# Designing a minibinder against a bacterial DUF2203 domain-containing protein

Target sequence: MAEDALPHYFTVEEARALVPRLRGILTAIQAEKQQLDQEVVALQQLTPAMRSNGHGAEANRREERIAELVAALQEKVQQLMEQGIEVKDLNMGLVDFPSLRGGRVVYLCWRVDEPTVAFWHETDAGYAGRQPLEE

Starting binder, 75 residues: MEELFKEFKKKVKERLETFEEFSKRLYPKLKKRGFTDEQIAQVLPMLYQVFKRVLEEEVKEFKEKVKEEEKKEKQ

Predicted structure:
């Protein structure tokens, strides 16, 4: 049967403790996503006619590089998901940590360029609706 | 004006064909790396969004060319 276990919920302290390690992972994700987007854009400039007229090797190289970058990104996203962390935006390095606030499920929201986990939002609000954590 | 529309249609067609061919070639490369069909179905929409941004820029360029052509017709 499906598990009866609850999803892992993070306290603010737990999420904050992960920031140093997560920063390394999310920075790598950002760099790989930027490289991926650059390769896709470059490949789109190689029309079918160009591929047939001497640019086939370049196109194949870029496609192989795209496959490598996709695999590297998937591995890192899966690693975070296995820890219960939701990756919401690869370019921004944005993650959500499921959490409880007054007994209800919310998300702690962190973007990698922020010094610490300092925001939360309701499950249906997303990044745009996030609010500061008050101490 | 007719030549502007012909050029635009040709560019859009080339972009769509380029993305379609790219997707067909990428599929076996991801399968070789151990991706399931479900994982590939999650990846392709992300790549398509980058492709759409390229098309959006070409639509913007086309609109600017039409605007310039309208100015010439008023001279």
């Amino acid at each position: 049967m499906a598990e009866d276990a609850l999803p892992h919920y993070f306290t603010v302290e737990e999420a904050r403790a992960l920031v140093p390690r997560l920063r390394g992972i999310l920075t790598a994700i950002q760099a790989e996503k930027q490289q991926l987007d650059q390769e896709v854009v470059a490949l789109q400039q190689l029309t079918p006619a160009m591929r047939s007229n001497g640019h086939g090797a370049e196109a194949n190289r870029r496609e192989e590089r795209i496959a490598e970058l996709v695999a590297a990104l998937q591995e890192k996203v899966q690693q975070l998901m296995e820890q219960g962390i939701e990756v919401k935006d690869l370019n921004m390095g944005l993650v959500d940590f499921p959490s409880l606030r007054g007994g209800r499920v919310v998300y702690l929201c962190w973007r990698v360029d922020e010094p610490t986990v300092a925001f939360w939002h309701e499950t249906d609000a997303g990044y745009a609706g996030r609010q500061p954590l008050e101490e | 004006m007719e030549e502007l529309f012909k050029e635009f249609k040709k560019k859009v067609k080339e972009r769509l064909e380029t993305f379609e061919e790219f997707s067909k070639r990428l599929y076996p490369k991801l399968k070789k790396r151990g991706f399931t069909d479900e994982q590939i179905a999650q990846v392709l929409p992300m790549l398509y969004q980058v492709f759409k941004r390229v098309l959006e820029e070409e639509v913007k360029e086309f609109k600017e060319k039409v605007k310039e052509e309208e100015k010439k017709e008023k001279q």

The site lies mainly on two target helices. One presents Leu36, Val40, Leu43 and Gln44, and the other has acidic Glu63 and Glu64 beside nonpolar Ile66, Ala67 and Val70. The binder meets them with two helices and a connecting loop.

All structures and changes in binding here are computed, not measured. Each mutant is made from, and compared with, the working design, the best so far.

## Valine in place of Phe51, proline in place of Val54

On the binder's second helix, Phe51 touches target Gln44, and Val54 touches target Val41. Do these swaps compromise recognition?

Yes, predicted recognition is severely compromised, and no reliable pose emerges. Proline may break the helix, though the smaller valine could also cost packing.

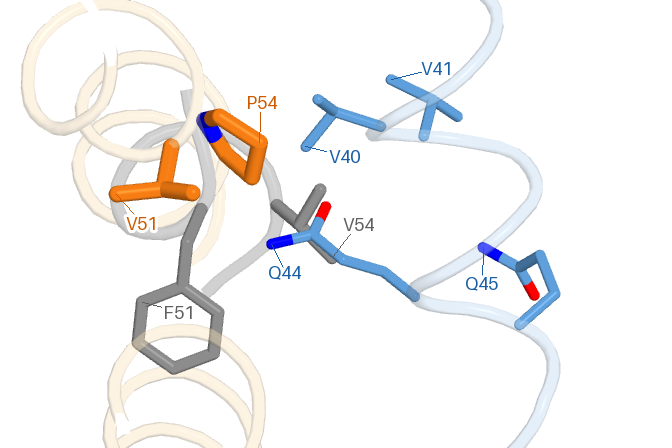
Val51 and Pro54 near target Val41 and Gln44, with old side chains gray, new ones orange and target residues blue. These views use one predicted model apiece and draw its polar contacts as dashes; a bond that most other predictions lack is treated as absent in the text.

## Histidine in place of Arg15, leucine in place of Lys29

On the binder's first helix, Arg15 hydrogen-bonds to target Gln44 and Gln45, while Lys29 forms a salt bridge with target Glu64. Would this mutant lose its grip?

No, its predicted grip tightens, and it becomes the working design. His15 hydrogen-bonds to target Gln44 through backbone and side chain, and Leu29 lies against target Glu63, Glu64 and Ala67. Either the hydrogen bonding or the added nonpolar packing could explain the gain.

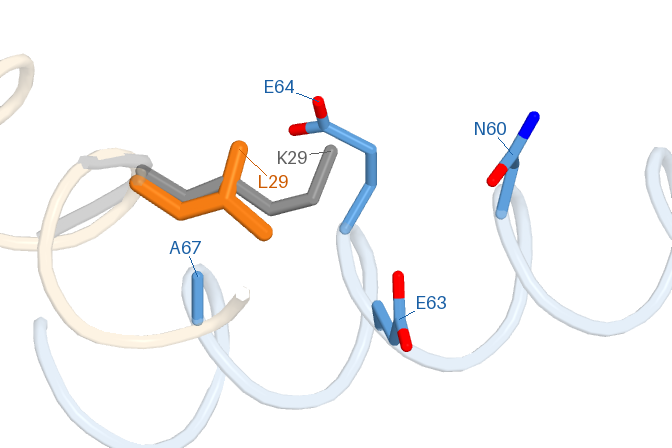
Leucine in place of Lys29, beside target Glu63, Glu64 and Ala67.

## Tyrosine in place of Phe22, methionine in place of Val43

Binder Phe22 rests on target Leu43 and Ile66, and binder Val43 on target Val70. If I introduce these swaps, does binding go down?

Yes, predicted binding drops sharply, leaving the pose uncertain. Both side chains grow, so either may crowd this nonpolar patch.

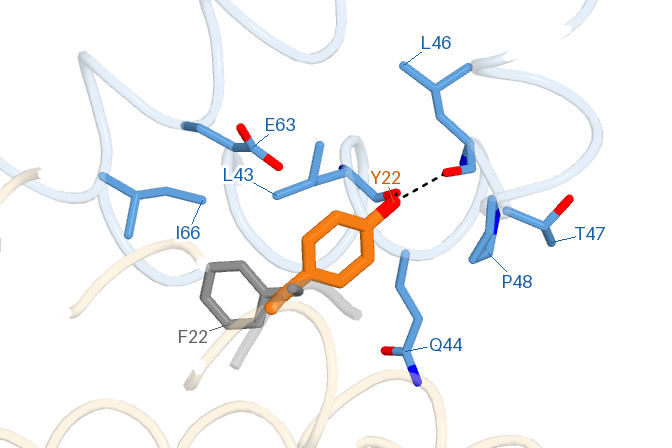
Tyrosine in place of Phe22, near target Leu43 and Ile66.

## Leucine in place of Glu21, methionine in place of Arg33

Binder Glu21 grazes target Pro48, while binder Arg33 pairs with target Glu64 and touches Ala67. Do these swaps strengthen, weaken or preserve binding?

They greatly weaken it, by this estimate. Both remove a charge, but without a dependable pose the cause is unclear.

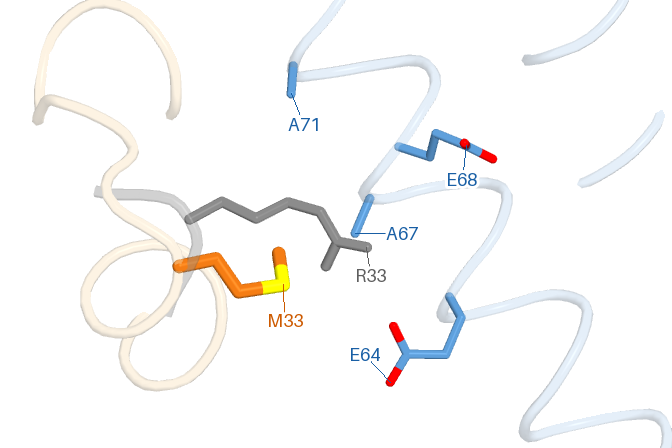
Methionine in place of Arg33, overlaid on the earlier pose near target Glu64 and Ala67.

## Methionine in place of Phe22, tyrosine in place of Leu26

Binder Phe22 covers target Leu43 and Ile66, and one turn along, Leu26 meets target Ala67. What happens to binding?

It is predicted to get much weaker, with no trustworthy placement. A plausible reason is that tyrosine is too bulky to sit against the target helix.

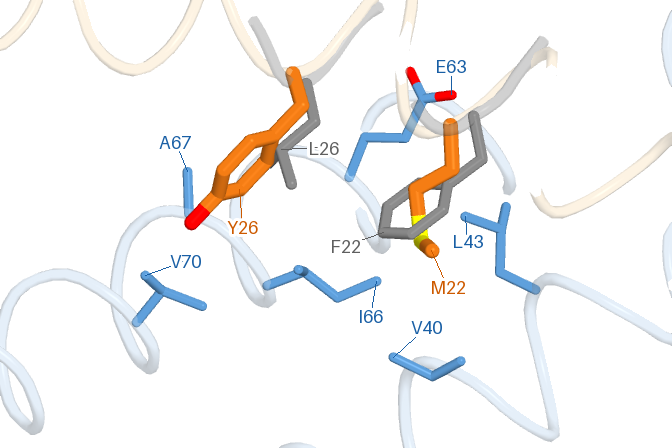
The swaps to Met22 and Tyr26, near target Leu43, Ile66 and Ala67.

## Glutamate in place of Lys32, histidine in place of Phe51

Binder Lys32 has no consistent partner, while Phe51 leans on target Gln44. Would these swaps disrupt binding?

Yes, modelled binding is badly disrupted. Glu32 stays free and His51 gains a hydrogen bond to target Gln44, but binder Phe19 and Val54 stop packing there. Position 51 may prefer a nonpolar residue, or Glu32 may be repelled by the acidic target helix.

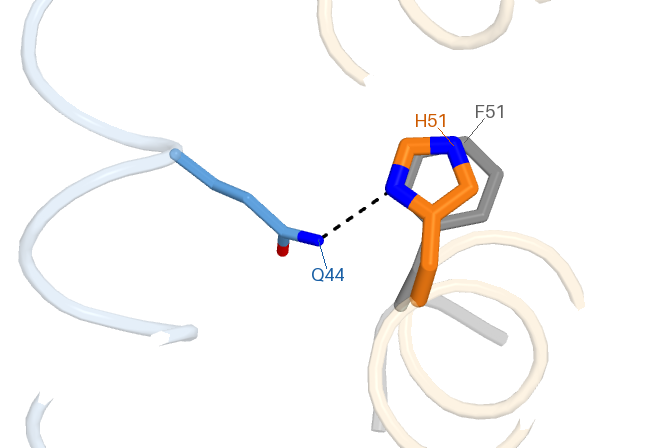
Histidine in place of Phe51, beside target Gln44.

## Alanine in place of Glu14, phenylalanine in place of Leu29, glutamate in place of Lys32

In the binder, Glu14 touches target Thr47, Leu29 spans target Glu63, Glu64 and Ala67, and Lys32 is free. Does this mutant compromise recognition?

Yes, computed recognition suffers greatly, and the pose is unresolved. Lost packing, a bulky ring or the charge reversal could each contribute.

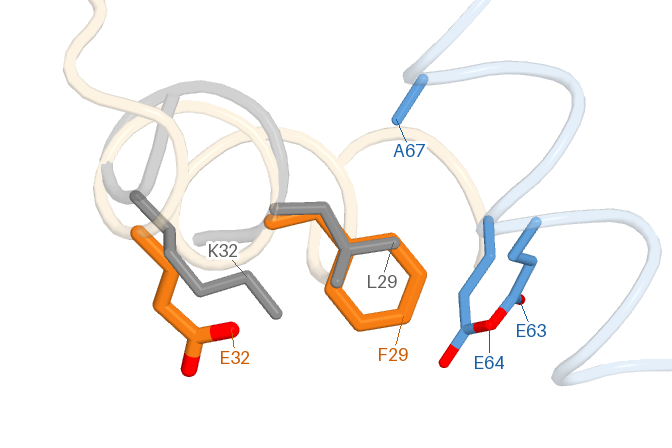
The swaps to Phe29 and Glu32, with target Glu63, Glu64 and Ala67.

## Aspartate in place of Phe19, asparagine in place of Leu29, leucine in place of Phe35

Binder Phe19 contacts target Gln44, and Leu29 sits by target Ala67. In the binder's loop, Phe35 covers target Val70, Ala71 and Gln74. Would this mutant lose its grip?

Yes, its predicted grip loosens greatly, and the pose shifts. Asp19 loses steady contact, Asn29 only brushes the target, and Leu35 keeps just target Ala71. Losing nonpolar surface in several places is the likely cost.

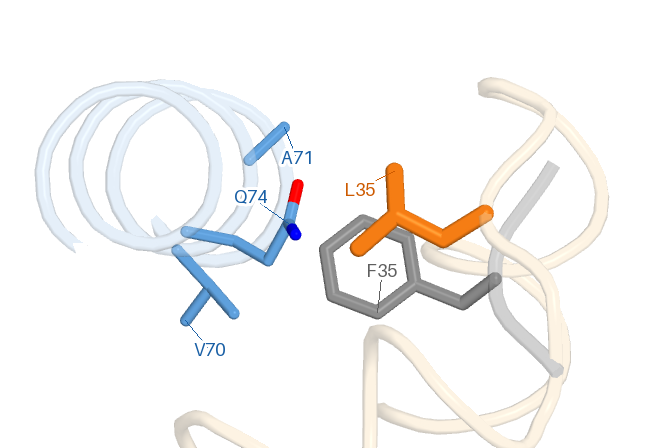
Leucine in place of Phe35, near target Val70, Ala71 and Gln74.

## Glutamine in place of Phe19, phenylalanine in place of Glu21

Binder Phe19 lies against target Gln44, and Glu21 skims target Pro48. If I make both swaps, does binding go down?

Yes, predicted binding falls steeply, with no convincing pose. Phe19 may help hold the binder's helices together, though this pair cannot establish that.

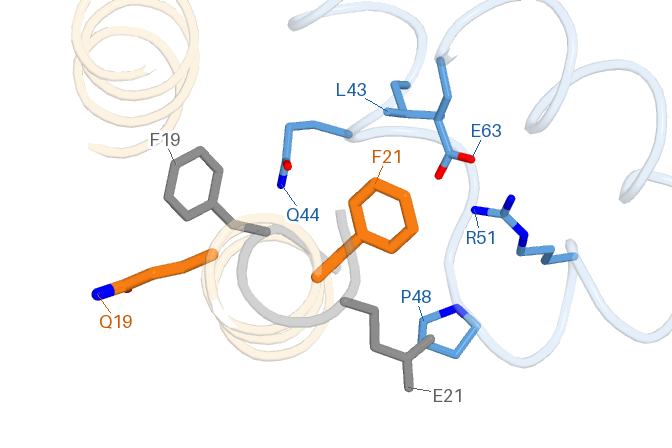
The swaps to Gln19 and Phe21, overlaid on the earlier pose near target Gln44 and Pro48.

## Serine in place of Arg25, lysine in place of Gln39

Binder Arg25 touches target Glu63 and the like-charged target Arg51, while Gln39 just reaches target Gln74. Is binding strengthened, weakened or preserved?

Weakened, by this estimate. Ser25 hydrogen-bonds to target Glu63 and Lys39 remains marginal. Binder His15 and Phe19 lose some contact with target Gln44, perhaps offsetting any relief from repulsion.

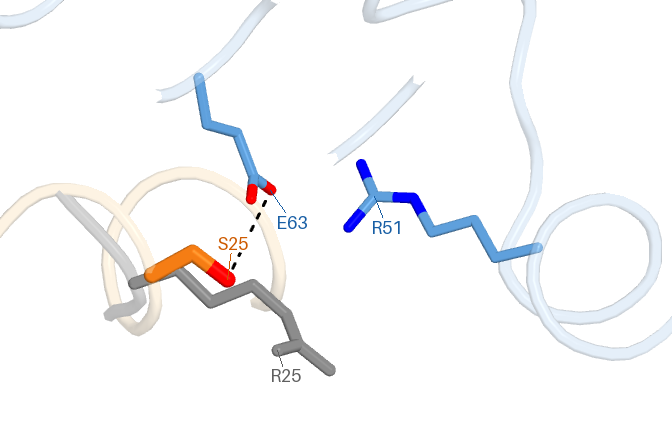
Serine in place of Arg25, near target Arg51 and Glu63.

## Methionine in place of Leu29, lysine in place of Val50, glutamine in place of Phe51

Binder Leu29 adjoins target Ala67, Val50 meets target Asp37 and Val40, and Phe51 meets target Gln44. What happens to binding?

It is predicted to weaken drastically, and the binder cannot be placed reliably. Lys50 and Gln51 may spoil the second helix's nonpolar face.

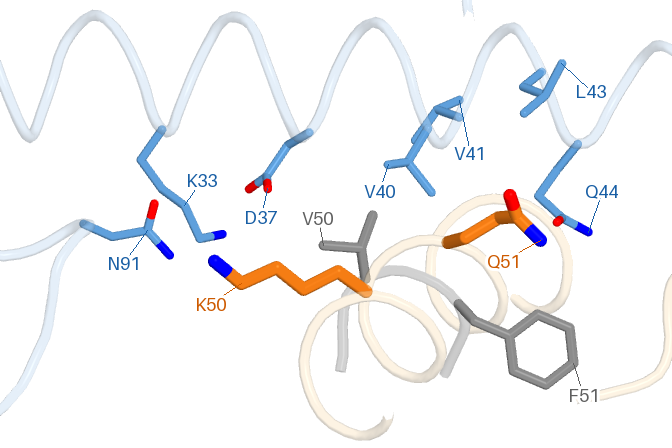
The swaps to Lys50 and Gln51, overlaid on the earlier pose near target Asp37, Val40 and Gln44.

## Methionine in place of Leu29, isoleucine in place of Leu30

Binder Leu29 contacts target Glu63, Glu64 and Ala67, and Leu30 contacts target Ala67 and Val70. Would these swaps disrupt binding?

Yes, predicted binding is heavily disrupted. Met29 loses target Glu63, while Ile30 keeps the same partners. The contacts hardly explain so large a loss; isoleucine's lower helix preference might contribute.

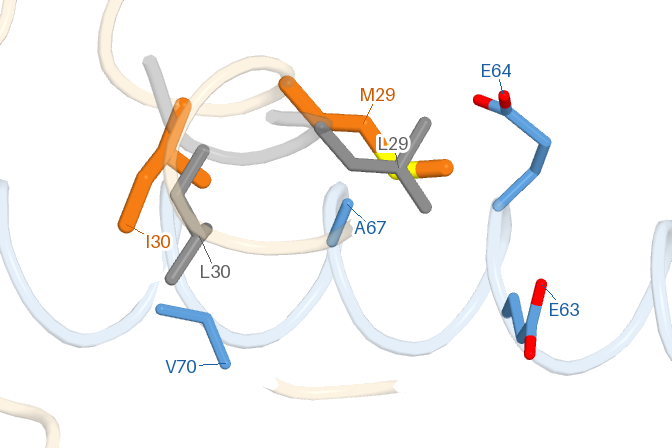
The swaps to Met29 and Ile30, near target Glu64, Ala67 and Val70.

## Arginine in place of Glu17, lysine in place of Arg33

Binder Glu17 brushes target Pro48, and Arg33 forms a salt bridge with target Glu64. Do these swaps compromise recognition?

Yes, modelled recognition is compromised. Arg17 stays peripheral, and Lys33 rests on target Ala67 and Glu68 without the bridge. Keeping a charge does not guarantee keeping its partner, though contacts lost at target Gln44 may also matter.

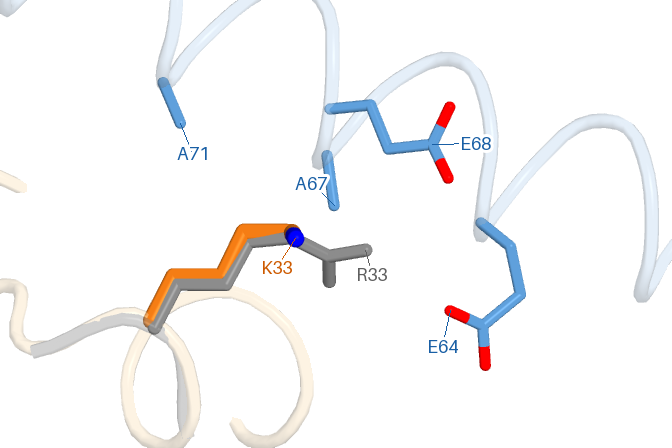
Lysine in place of Arg33, near target Glu64, Ala67 and Glu68.

## Aspartate in place of Glu14, asparagine in place of Arg25, leucine in place of Lys52

Binder Glu14 touches target Thr47, Arg25 lies against target Arg51 and Glu63, and Lys52 has no lasting target contact. Would this mutant lose its grip?

No, its predicted grip tightens, making it the working design. Asp14 touches target Thr47 and Pro48, Asn25 hydrogen-bonds to target Glu63, and Leu52 stays off the interface. Binder Thr18 gains a hydrogen bond to the backbone of target Leu46. Less repulsion from target Arg51 and a closer fit around that loop may both help.

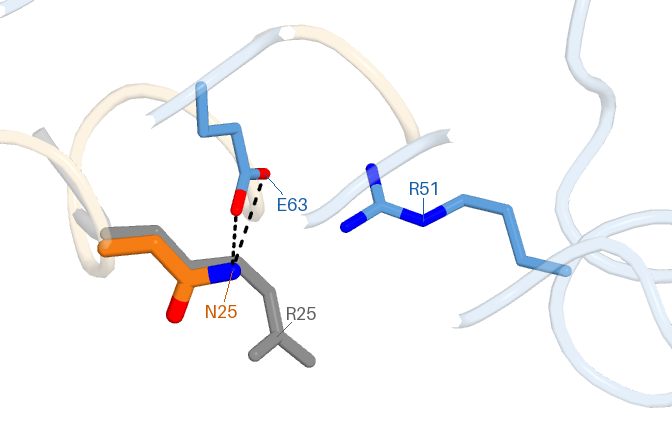
Asparagine in place of Arg25, near target Arg51 and Glu63.

## Leucine in place of Phe22, lysine in place of Leu29, leucine in place of Phe51

Binder Phe22 meets target Leu43 and Ile66, Leu29 adjoins target Glu64, and Phe51 meets target Gln44. If I introduce these swaps, does binding go down?

No, predicted binding holds about steady, and the working design stays. Leu22 keeps the ring's partners, Lys29 restores the bridge to target Glu64, and Leu51 only grazes target Gln44. Leucine seems to supply enough nonpolar bulk here.

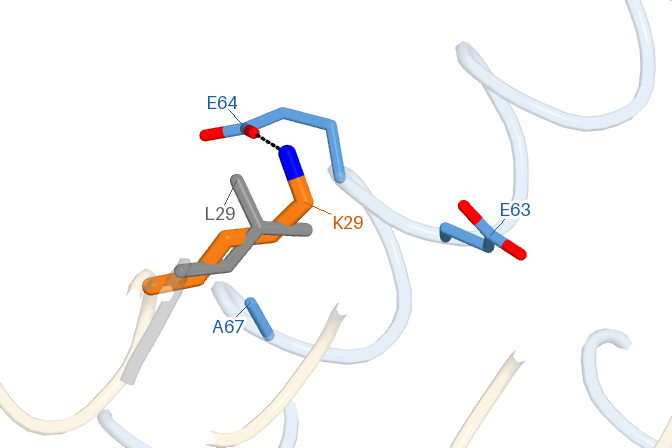
Lysine in place of Leu29, beside target Glu63, Glu64 and Ala67.

## Methionine in place of Phe22, tyrosine in place of Arg33, methionine in place of Phe35

Binder Phe22 touches target Leu43 and Ile66, Arg33 pairs with target Glu64, and Phe35 covers target Val70, Ala71 and Gln74. Does this mutant strengthen, weaken or preserve binding?

It roughly preserves it, by this estimate, and is not carried forward. Met22 retains target Leu43, Met35 keeps the ring's partners, and Tyr33 lies across target Ala67, Glu68 and Ala71. Broader packing may compensate for the lost salt bridge. Tolerance of Met22 also points toward Tyr26 as the earlier problem.

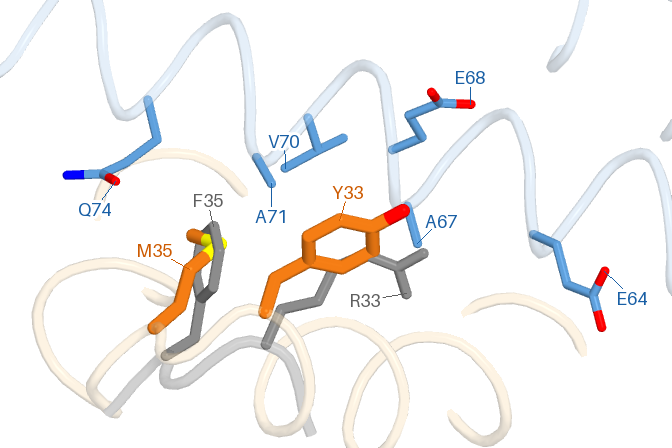
The swaps to Tyr33 and Met35, near target Ala67, Glu68, Val70 and Ala71.

## Leucine in place of Phe22, lysine in place of Leu29

Binder Phe22 rests on target Leu43 and Ile66, and Leu29 on target Glu63, Glu64 and Ala67. What happens to binding with this pair?

Predicted binding is roughly unchanged, so the working design stands. Both positions keep their partners, and Lys29 forms a salt bridge with target Glu64. This hints that His15 mattered more than Leu29 in their shared gain, although the background differs.

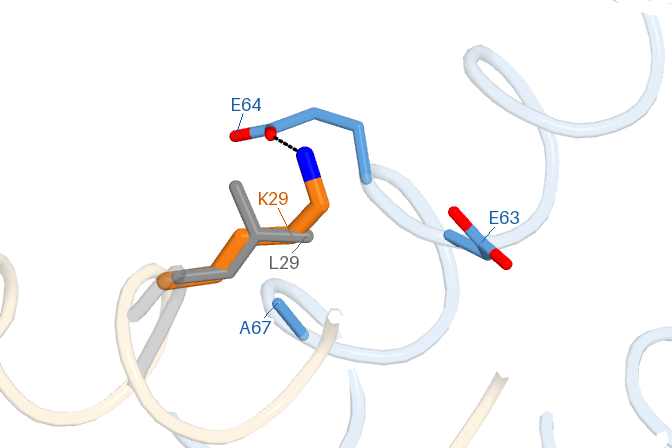
Lysine in place of Leu29, with target Glu63, Glu64 and Ala67.

## What this target wants from a binder

The best design carries Asp14, His15, Asn25, Leu29 and Leu52. It is predicted to bind better than the start, with a confidently modelled interface.

Final sequence: MEELFKEFKKKVKDHLETFEEFSKNLYPLLKKRGFTDEQIAQVLPMLYQVFLRVLEEEVKEFKEKVKEEEKKEKQ

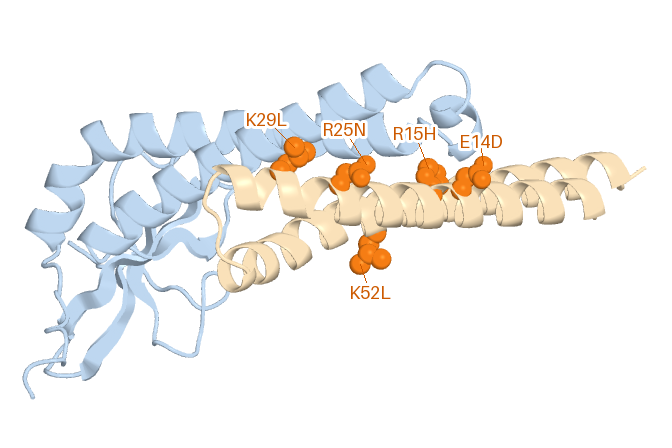
The whole complex, with the target pale blue, the binder pale orange and the swapped side chains as orange spheres.

The predictions favor a nonpolar binder face: positions 22, 26, 30, 35 and 43 against the target's Leu43, Ile66, Ala67 and Val70, and positions 46, 47, 50, 51 and 54 along its Leu36 to Gln44 stretch. Rings appear optional in places, since leucine is tolerated at binder positions 22 and 51, and methionine at 22 and 35.

Around that face, they favor binder His15 and Phe19 at target Gln44, Thr18 at the target's loop, and neutral, hydrogen-bonding Asn25 at target Glu63. Binder position 29 accepts leucine or lysine, and 33 accepts arginine or tyrosine.

Because the swaps come in groups, the cautions are inferences. The predictions disfavor proline in the binder's second helix, extra bulk at 22, 26 or 43, polar residues at 19, 50 or 51, and glutamate at 32.